Side-chain changes in a minibinder against a Triticinae serine protease

The starting design is a helical minibinder of 92 residues that lays its third and fourth helices, with the adjoining loops, against a serine protease from Triticinae. All structures and outcomes described here come from computation, and none has been measured in the laboratory.

Target sequence: MAGGVESQWSIRVFERFERSVVRLNHGGLFLGTGFVVYWDESRACLIITCHHVVSRVPMSEILDAYFSGNTIPSAVRIVRRGNDIKDLALLWVQRMSSQVTRPPVVMDFFQHPVAPGWDVVLLGYNVLRNNFILEPSTWSGRIISPSTNTHIKYSCTSTGGMSGSPIVLAGVNKVVGVHFMSSGSTGYAICTQAIREYLEEYLHMRAAGTLDVSLGMQYERGFCLQRAAGTLDANLGMQDEGDRR

Starting binder: DLDVTSLSEFRRYFRRILQAAENGELSEEEMIRELKRVLRQFKDHFERNNDDEEVVQLFDRFLDSIDDYDDDDLNILLDFFDFNDDLFDFDR

Predicted starting complex, target first:
Amino acid sequence: MAGGVESQWSIRVFERFERSVVRLNHGGLFLGTGFVVYWDESRACLIITCHHVVSRVPMSEILDAYFSGNTIPSAVRIVRRGNDIKDLALLWVQRMSSQVTRPPVVMDFFQHPVAPGWDVVLLGYNVLRNNFILEPSTWSGRIISPSTNTHIKYSCTSTGGMSGSPIVLAGVNKVVGVHFMSSGSTGYAICTQAIREYLEEYLHMRAAGTLDVSLGMQYERGFCLQRAAGTLDANLGMQDEGDRR
Amino acid sequence: DLDVTSLSEFRRYFRRILQAAENGELSEEEMIRELKRVLRQFKDHFERNNDDEEVVQLFDRFLDSIDDYDDDDLNILLDFFDFNDDLFDFDR
């Protein structure tokens, strides 16, 4: 490619984040992509995907999440749904596969609005790969519009089935959105502002005691006001330490 | 019957229904029913002008979930159509 830049970004994003993305299945059927947004030494692990990827799965059921190279899935549960306009869902890793021998790389979110012309890489799985595929794929693109408070548009050569995939800003290696739809050569994604608001709402619900504290989660990287060290209100129902408040 | 044959008509009816509910002229249930009717008519208009099945499925997902939308969600939905007028405005 011209100067090798596009191919180089895809390779670098894959190498850095292949351990961050999962293929999501239920009942042996492919649903979509998810990616890790929280991990700590207690093995608490949160995964974001699209609401519509998991909307047909009851909250009480286990989904299969395959990390790159894994043939034995991790068991995950839905801990928060969204709706189809904000199109996000949050999963908790109930049991990590024995094939996950290194901590997943937590993906950070870009905290500023995106601008047209910025290079991005989509990392994930798609429905057109009907064969068993152990590793995610990359697709290159560019931001084509400023974000709204909820959505961004980008140019993308991907096909359908990429829902839940992170969109990574080239060179910066931070997520700018979660892919939820393609139409022609245009990809559509939930922007990081909406993702932050969604996760902050989750924290508020846990702090108010409106969620099951036994599923208690803390997240890092600017979305959880409680640090993993537990210096803030433990009423968020984090694992093991949820006996406060 | 509503005659929704353009993006601008869709936006106008959608806003009027939201405003009628805010003014107490429609209950929440009546508002959602009317928004679904306008969305279905616009979906039908889209299908007559475009064969993109993923966008048709998006309309169906909106229709299936709109019962659970709060006021913020409804405004974001309307803004989504404005933001993507290149997809939804066939007269341009």
């Amino acid at each position: 490619m011209a100067g090798g830049v596009e191919s180089q970004w895809s390779i670098r994003v894959f190498e850095r984040f292949e351990r961050s993305v999962v293929r999501l299945n239920h009942g042996g059927l492919f649903l979509g992509t998810g990616f890790v947004v929280y991990w700590d030494e207690s093995r608490a692990c949160l995964i974001i995907t699209c609401h519509h990827v998991v909307s047909r799965v009851p909250m009480s059921e286990i989904l299969d999440a395959y990390f790159s190279g894994n043939t034995i899935p991790s068991a995950v549960r839905i801990v928060r749904r969204g709706n189809d306009i904000k199109d996000l869902a949050l999963l908790w890793v109930q049991r990590m596969s024995s094939q996950v021998t290194r901590p997943p790389v937590v993906m950070d979110f870009f905290q500023h609005p995106v601008a047209p012309g910025w290079d991005v890489v989509l990392l994930g799985y798609n429905v057109l790969r009907n064969n068993f595929i152990l590793e995610p794929s990359t697709w290159s693109g560019r931001i084509i519009s400023p974000s709204t408070n909820t959505h961004i548009k980008y140019s993308c050569t991907s096909t359908g089935g990429m829902s839940g995939s992170p969109i990574v800003l080239a060179g910066v290696n931070k997520v700018v959105g979660v892919h939820f739809m393609s139409s022609g050569s245009t990809g559509y994604a939930i922007c990081t502002q909406a993702i932050r608001e969604y996760l902050e709402e989750y924290l508020h619900m846990r702090a108010a005691g409106t969620l099951d504290v036994s599923l208690g989660m803390q997240y890092e990287r600017g979305f959880c006001l409680q640090r993993a060290a537990g210096t803030l209100d433990a009423n968020l129902g984090m694992q093991d330490e949820g006996d406060r408040r | 019957d509503l005659d929704v044959t353009s993006l601008s008509e869709f936006r106008r009816y959608f806003r009027r229904i939201l405003q009628a509910a805010e003014n107490g002229e429609l209950s929440e249930e009546e508002m959602i029913r009317e928004l679904k009717r306008v969305l279905r008519q616009f979906k039908d208009h889209f299908e007559r002008n475009n064969d993109d099945e993923e966008v048709v499925q998006l309309f169906d997902r909106f229709l299936d979930s709109i019962d659970d939308y709060d006021d913020d969600d409804l405004n974001i939905l309307l803004d989504f159509f404005d933001f993507n007028d290149d997809l939804f405005d066939f007269d341009r």

Binder residues F62, Y69, D73, I76, L77 and F80 gather around target I85, which lies in a loop. Polar contacts flank this cluster: binder R61 and S65 engage target D84, binder D72 and D73 form salt bridges with target K86, and D73 also hydrogen-bonds to target N83. On the neighbouring strands, binder D52, E54 and L58 meet target M181 to S183, while binder F83 lies along target H151 to K153.

Each mutant is made from, and compared with, the best design so far, called the template. Residues belong to the binder unless marked as the target's.

1. E54→D + S65→D is predicted to bind far more weakly than the starting design. Both positions are in helix 3, where E54 hydrogen-bonds to the backbone of target S182 and S65 to target D84. The mutant cannot be placed reliably on the target. Aspartate may be too short at 54, and at 65 it would set one carboxylate against another, but the two effects cannot be separated. Neither change is kept.

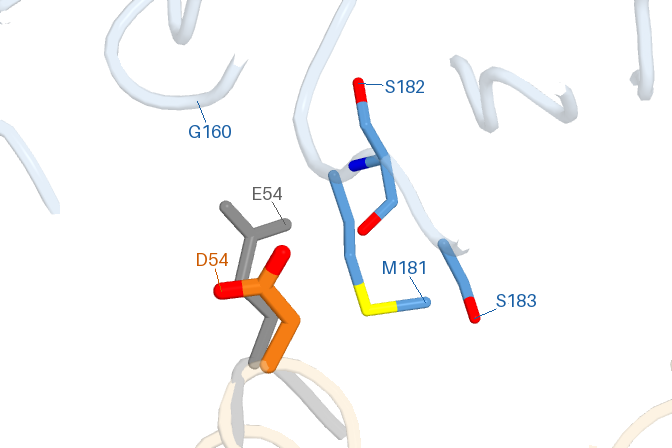
E54→D laid onto the template's pose near target M181, S182 and S183, with the old side chain in gray, the new one in orange and target residues in blue. Dashes in these pictures mark polar contacts in a single prediction; some don't hold up in repeat predictions, and the text doesn't count them.

2. With D73→E + L77→F, computed binding goes down sharply, and the template stands. In helix 4, both original residues rest against target I85, and D73 also holds target N83 and K86. No dependable binding mode emerges for the mutant. Each change preserves chemical character while adding size, which suggests that at least one of these positions has little room to spare.

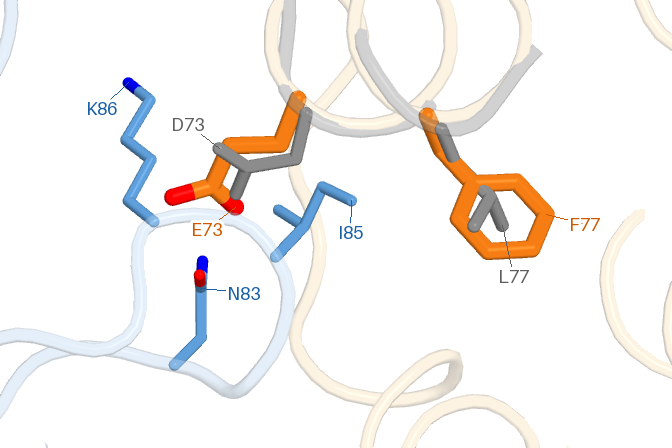
D73→E + L77→F superimposed on the template's pose, with target N83, I85 and K86.

3. D79→E leaves predicted binding about the same. The aspartate, in helix 4, has no consistent partner, whereas the longer glutamate reaches target T148; elsewhere, E54 comes to lie against target M181. These added contacts apparently contribute little, and the change is not adopted.

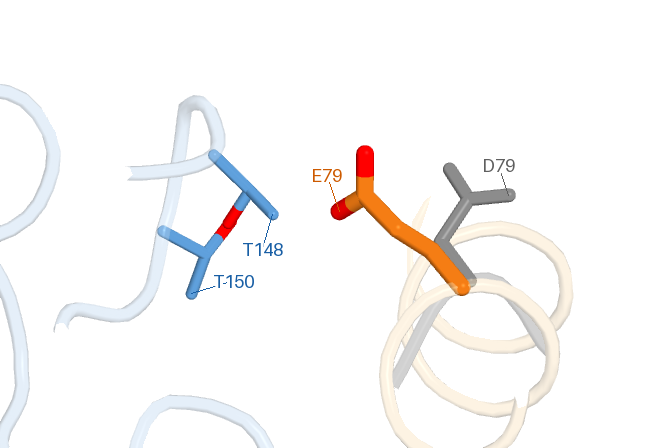
D79→E beside target T148 and T150.

4. L87→A brings a large fall in computed binding and is discarded. L87 sits in the loop after helix 4 and only grazes target S183 and Y188, yet with alanine there the binder's placement becomes uncertain. Such light contact does not explain the size of the loss. The leucine may help organize the binder's own loop or shield the edge of the interface.

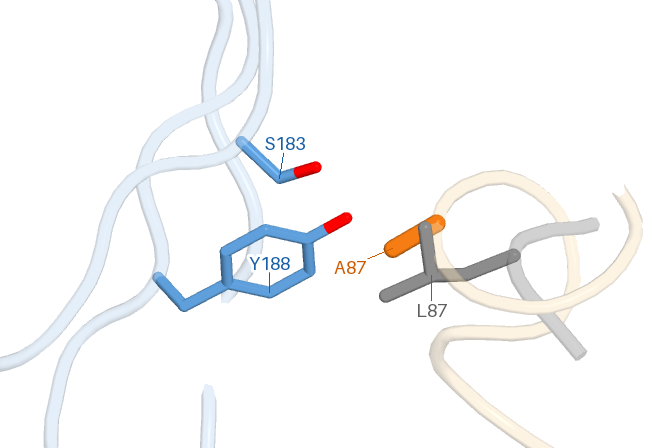
L87→A with target S183 and Y188.

5. The mutant R61→Q + N84→V is predicted to bind more weakly, so the template is unchanged. R61, in helix 3, lies against target H52 and forms a salt bridge with target D84, while loop residue N84 touches target Y188. The mutant's pose is too uncertain to give contacts. Losing the positive charge opposite target D84 is a plausible cause, although the branched valine could also contribute.

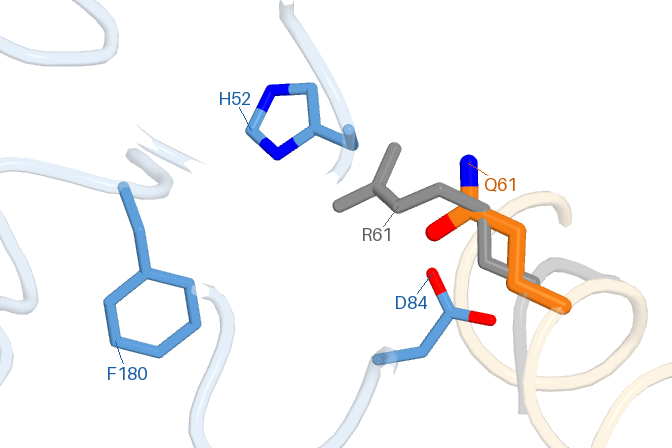
R61→Q among target H52, D84 and F180.

6. With Y69→F, computed binding goes up, and this mutant becomes the template. The residue lies in the loop between helices 3 and 4, and either ring contacts target N83 and I85, so the partners alone do not explain the gain. The only chemical difference is the hydroxyl. One reading is that a wholly nonpolar ring suits the surroundings of target I85, where a hydroxyl might give up water without finding a hydrogen bond in return.

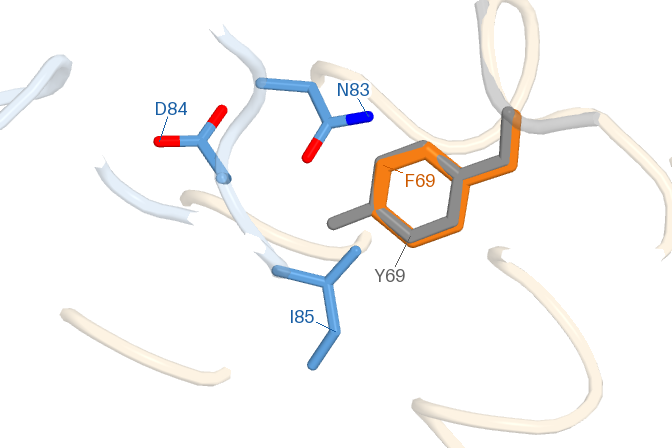
Y69→F next to target N83, D84 and I85.

7. L2→V + E34→R + H45→A + D79→E is predicted to bind more tightly, and all four changes are carried forward. Position 2, near the amino terminus, and positions 34 and 45, in helix 2, make no lasting contact with the target before or after. E79 again reaches target T148, but that change alone made no clear difference in mutant 3. The gain may therefore arise within the binder's own fold or from the combination; no single change can be credited.

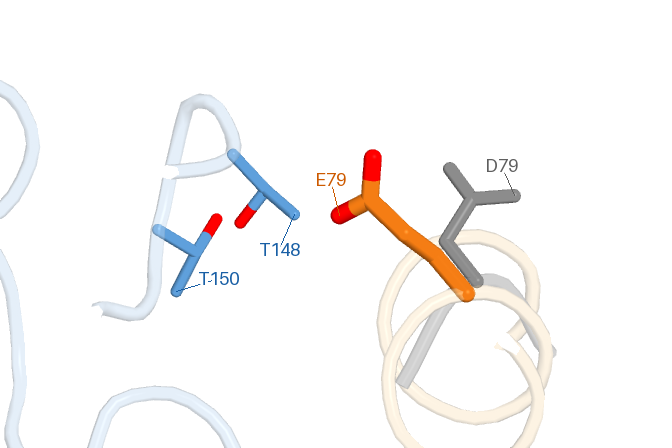
D79→E, one of the four changes, with target T148 and T150.

8. L77→G sends computed binding steeply down and is not retained. The leucine presses against target I85 from helix 4, and the glycine mutant has no well-defined position on the target. Glycine removes the nonpolar side chain and tends to destabilize helices, so it probably both opens a gap in the cluster and loosens the helix that carries it.

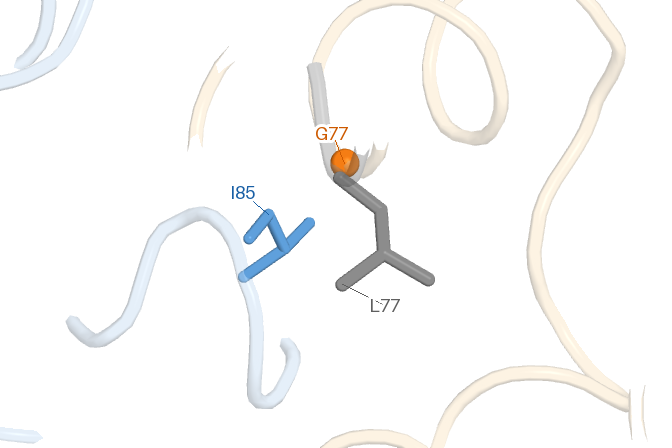
L77→G laid onto the template's pose beside target I85.

9. I76→N is predicted to bind much more weakly, and isoleucine stays. In helix 4, I76 spans target I85 and T150, whereas asparagine touches only the former. Other packing contacts lapse as well: D73 with target I85, E79 with target T148, and F83 with target I152. A polar amide seems a poor substitute in this nonpolar cluster, and the disturbance appears to spread along the helix.

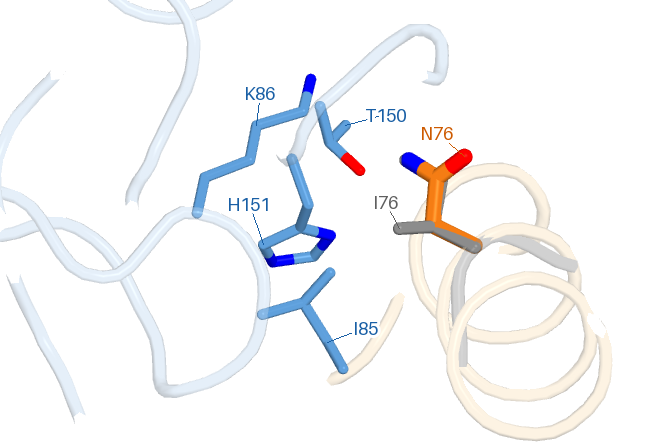
I76→N with target I85, K86, T150 and H151.

10. For F62→Y + N84→L, computed binding goes up, and both changes enter the template. In helix 3, Y62 meets target D84 and I85 just as phenylalanine does. L84 retains the contact with target Y188 and adds target M181. F80 now reaches both of these too, and E54 settles against target S182. In exchange, F69 leaves target N83, F83 leaves target S145, and D86 loses its salt bridge with target K153. Fuller nonpolar packing on the strands may outweigh those losses, but neither change is tested alone.

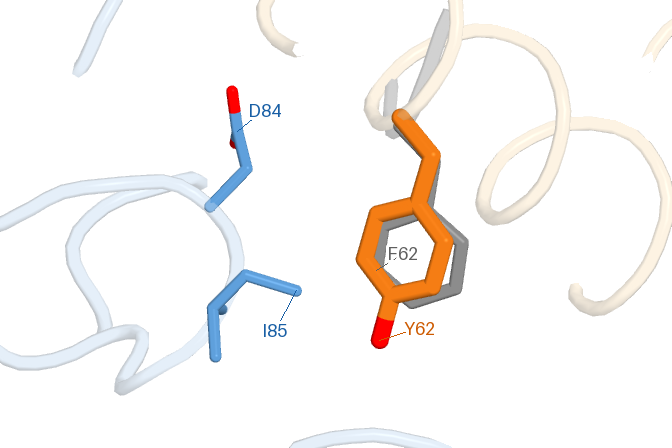
F62→Y against target D84 and I85.

11. Q19→E + D85→G makes no appreciable difference to computed binding, and the template remains as it is. Position 19 is in helix 1 and position 85 in the loop after helix 4. Neither engages the target steadily in either form, which probably explains why altering their charges matters so little.

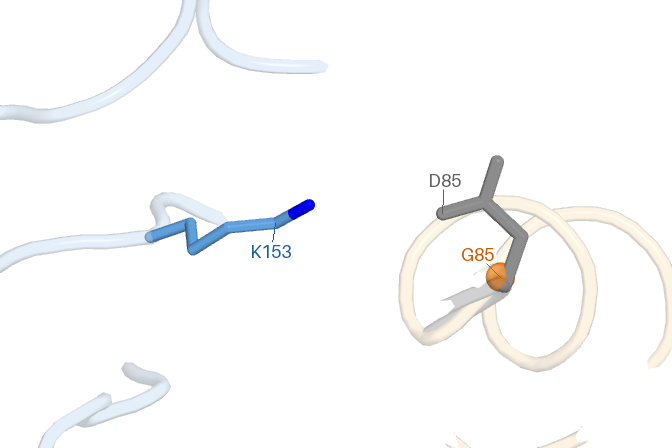
D85→G near target K153.

12. The pair R61→Y + L84→M is predicted to bind far more weakly and is set aside. In the template, R61 contacts target H52 and D84, and L84 covers target M181 and Y188; the mutant yields no trustworthy pose. Tyrosine cannot replace the salt bridge, and its rigid ring may fit poorly where arginine can bend. Together with mutant 5, this points to a preference for arginine at 61, although position 84 changes in both cases.

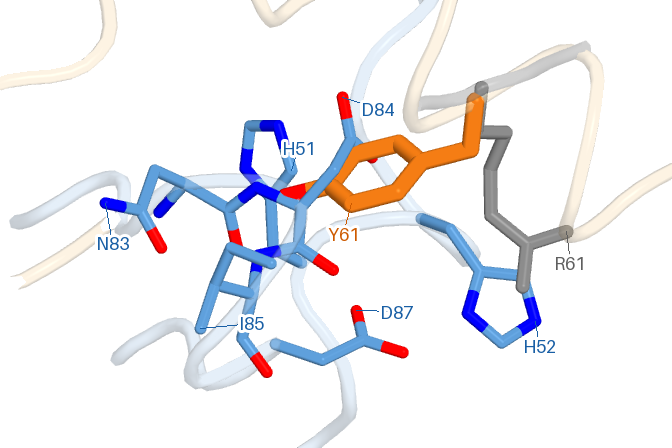
R61→Y superimposed on the template's pose, with target residues including H52, D84 and D87.

13. L58→D lowers computed binding greatly, so leucine is retained. L58 extends from helix 3 onto target M181, and with aspartate in its place the complex is no longer predicted with confidence. The likely cost is twofold: a nonpolar contact disappears, and a carboxylate would have to shed water beside a methionine that offers no countercharge.

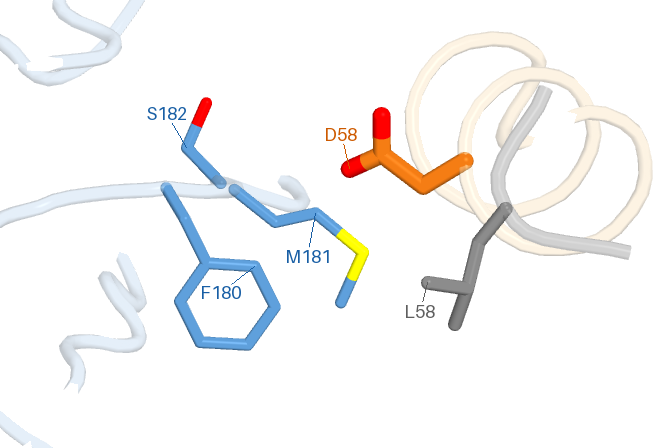
L58→D laid onto the template's pose, with target F180, M181 and S182.

14. With I76→Y + L77→F, computed binding goes down by a wide margin, and neither change is kept. Y76 still touches target T150 but exchanges target I85 for target K86, while F77 stays on target I85. Packing is lost between D73 and target I85, F80 and target M181, and E54 and target S182. D85 and D86 gain salt bridges to target K153, and D86 a hydrogen bond to target Y188, without making up the deficit. The two rings together probably crowd the helix 4 cluster.

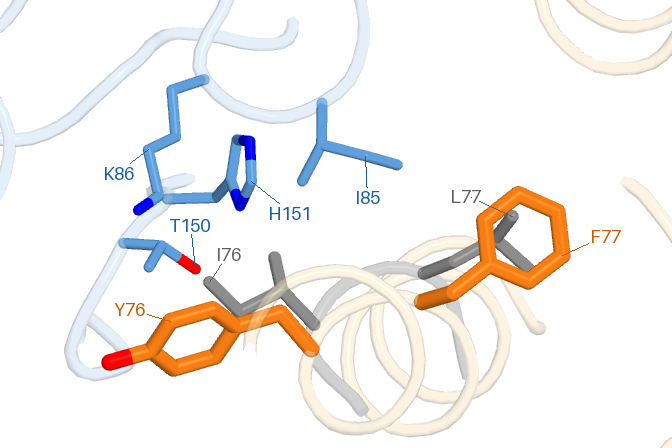
I76→Y + L77→F with target I85, K86, T150 and H151.

15. F80→T is predicted to bind more weakly, and the template keeps its phenylalanine. From helix 4, the ring spans target H151, F180, M181 and Y188; threonine reaches only the histidine. R61 also loses its salt bridge, and Y62 its packing, with target D84. New contacts from V55 to target M181 and from D86 to target K153 and Y188 do not compensate. This broad, largely aromatic patch appears to need a large nonpolar partner.

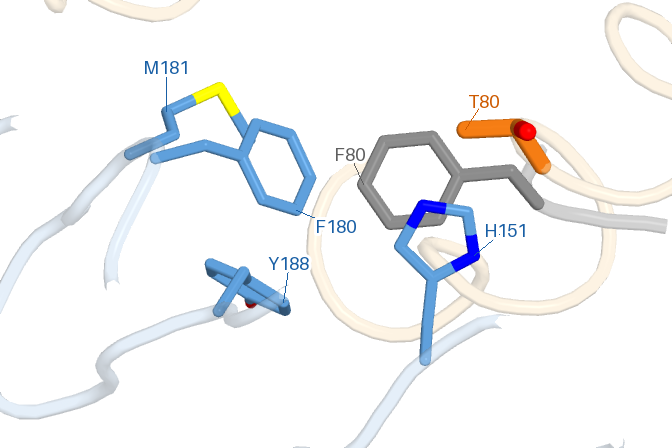
F80→T among target H151, F180, M181 and Y188.

16. Computed binding drops heavily for E79→M + F83→Y, leaving the template in place. E79 touches target T148, while F83, at the end of helix 4, nestles among target T148, H151, I152 and K153 and makes a backbone hydrogen bond to the last. The mutant has no reliable placement. Since position 79 accepts either aspartate or glutamate, suspicion falls on the added hydroxyl in the closely surrounded site at 83, though an effect of methionine cannot be excluded.

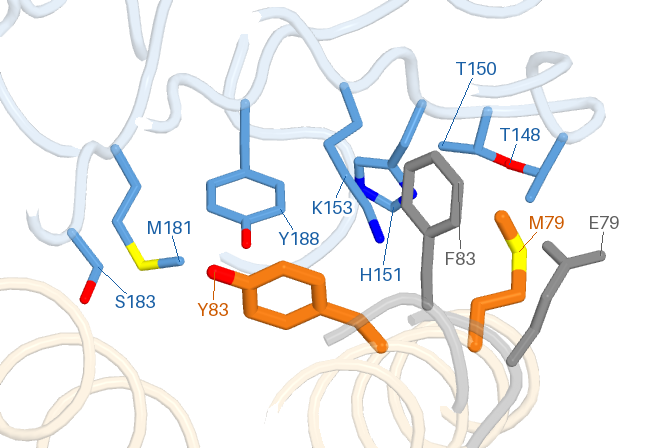
E79→M + F83→Y superimposed on the template's pose, with target residues including T148, H151, K153 and Y188.

17. L84→A is predicted to bind more tightly and becomes the template. Alanine gives up target M181 but still touches target Y188. Nearby, D86 recovers its salt bridge with target K153 and gains a hydrogen bond to target Y188. The smaller side chain may let the loop settle where D86 can make both. These bonds also appear in mutants 14 and 15, but here the packing of helix 4 is preserved.

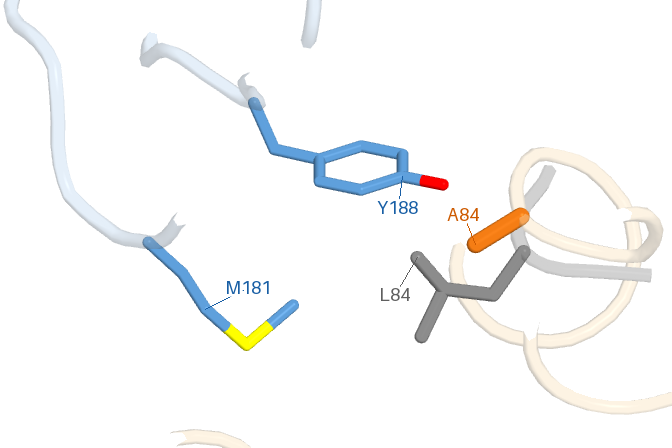
L84→A beside target M181 and Y188.

18. With V2→A + D72→E + N75→Q + E79→D, computed binding holds roughly level, and none of the changes is adopted. Positions 2 and 75 have no regular target partner before or after. In helix 4, E72 maintains the salt bridge with target K86, suggesting that either acid serves there. The shorter D79 lets go of target T148, a contact that also seems dispensable in mutant 3.

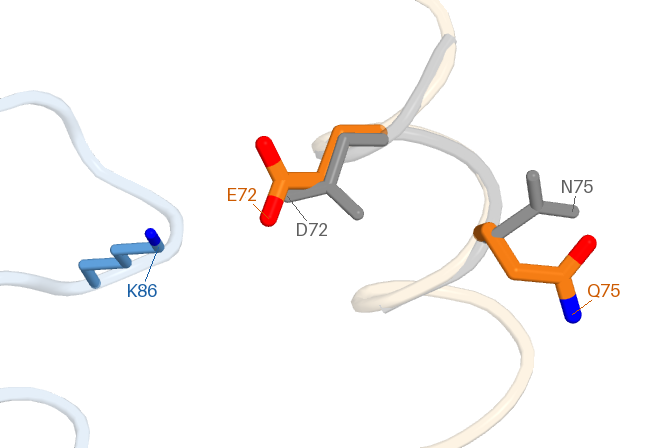
D72→E + N75→Q near target K86.

The best design overall is mutant 17, which differs from the start by L2→V + E34→R + H45→A + F62→Y + Y69→F + D79→E + N84→A. It is predicted to bind far more tightly than the starting design, and its interface is modelled with confidence.

Final binder: DVDVTSLSEFRRYFRRILQAAENGELSEEEMIRRLKRVLRQFKDAFERNNDDEEVVQLFDRYLDSIDDFDDDDLNILLEFFDFADDLFDFDR

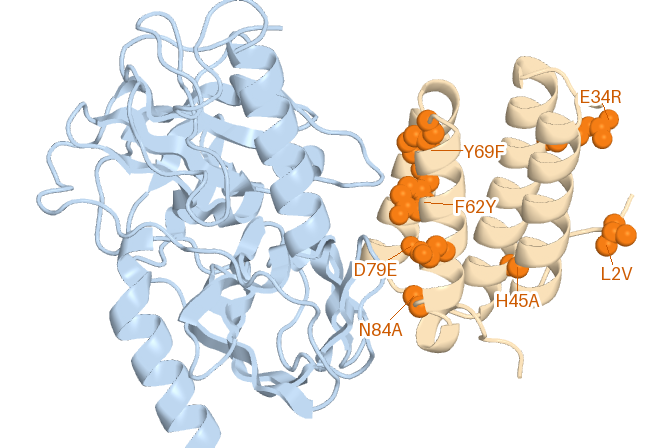
The whole final complex, with the target in pale blue, the binder in pale orange and the side chains that differ from the start as orange spheres.

Against this target, the predictions favor a closely fitted nonpolar cluster around target I85, with phenylalanine at 69, an aromatic ring at 62, and the aliphatic I76 and L77. They also favor hydrophobic cover for the neighbouring strands: L58 on target M181, F80 across target H151, F180, M181 and Y188, and probably an unsubstituted phenyl ring at 83. In the loop that follows, alanine is preferred to leucine at 84, apparently freeing D86 to engage target K153 and Y188, and L87 is worth keeping despite its modest contact.

Around this packing, the favored designs hold arginine at 61 and serine at 65 opposite target D84, acids at 72 and 73 beside target K86 and N83, and glutamate at 54 against target S182, although the evidence for these comes from combined changes. Positions 19, 75 and 85 appear tolerant, and either acid serves at 72 and 79. The predictions argue against polar or charged residues at 58 and 76, small ones at 77, 80 and 87, and probably aromatic bulk at 76 and 77. Extra salt bridges at the rim are not predicted to make up for packing lost at the centre.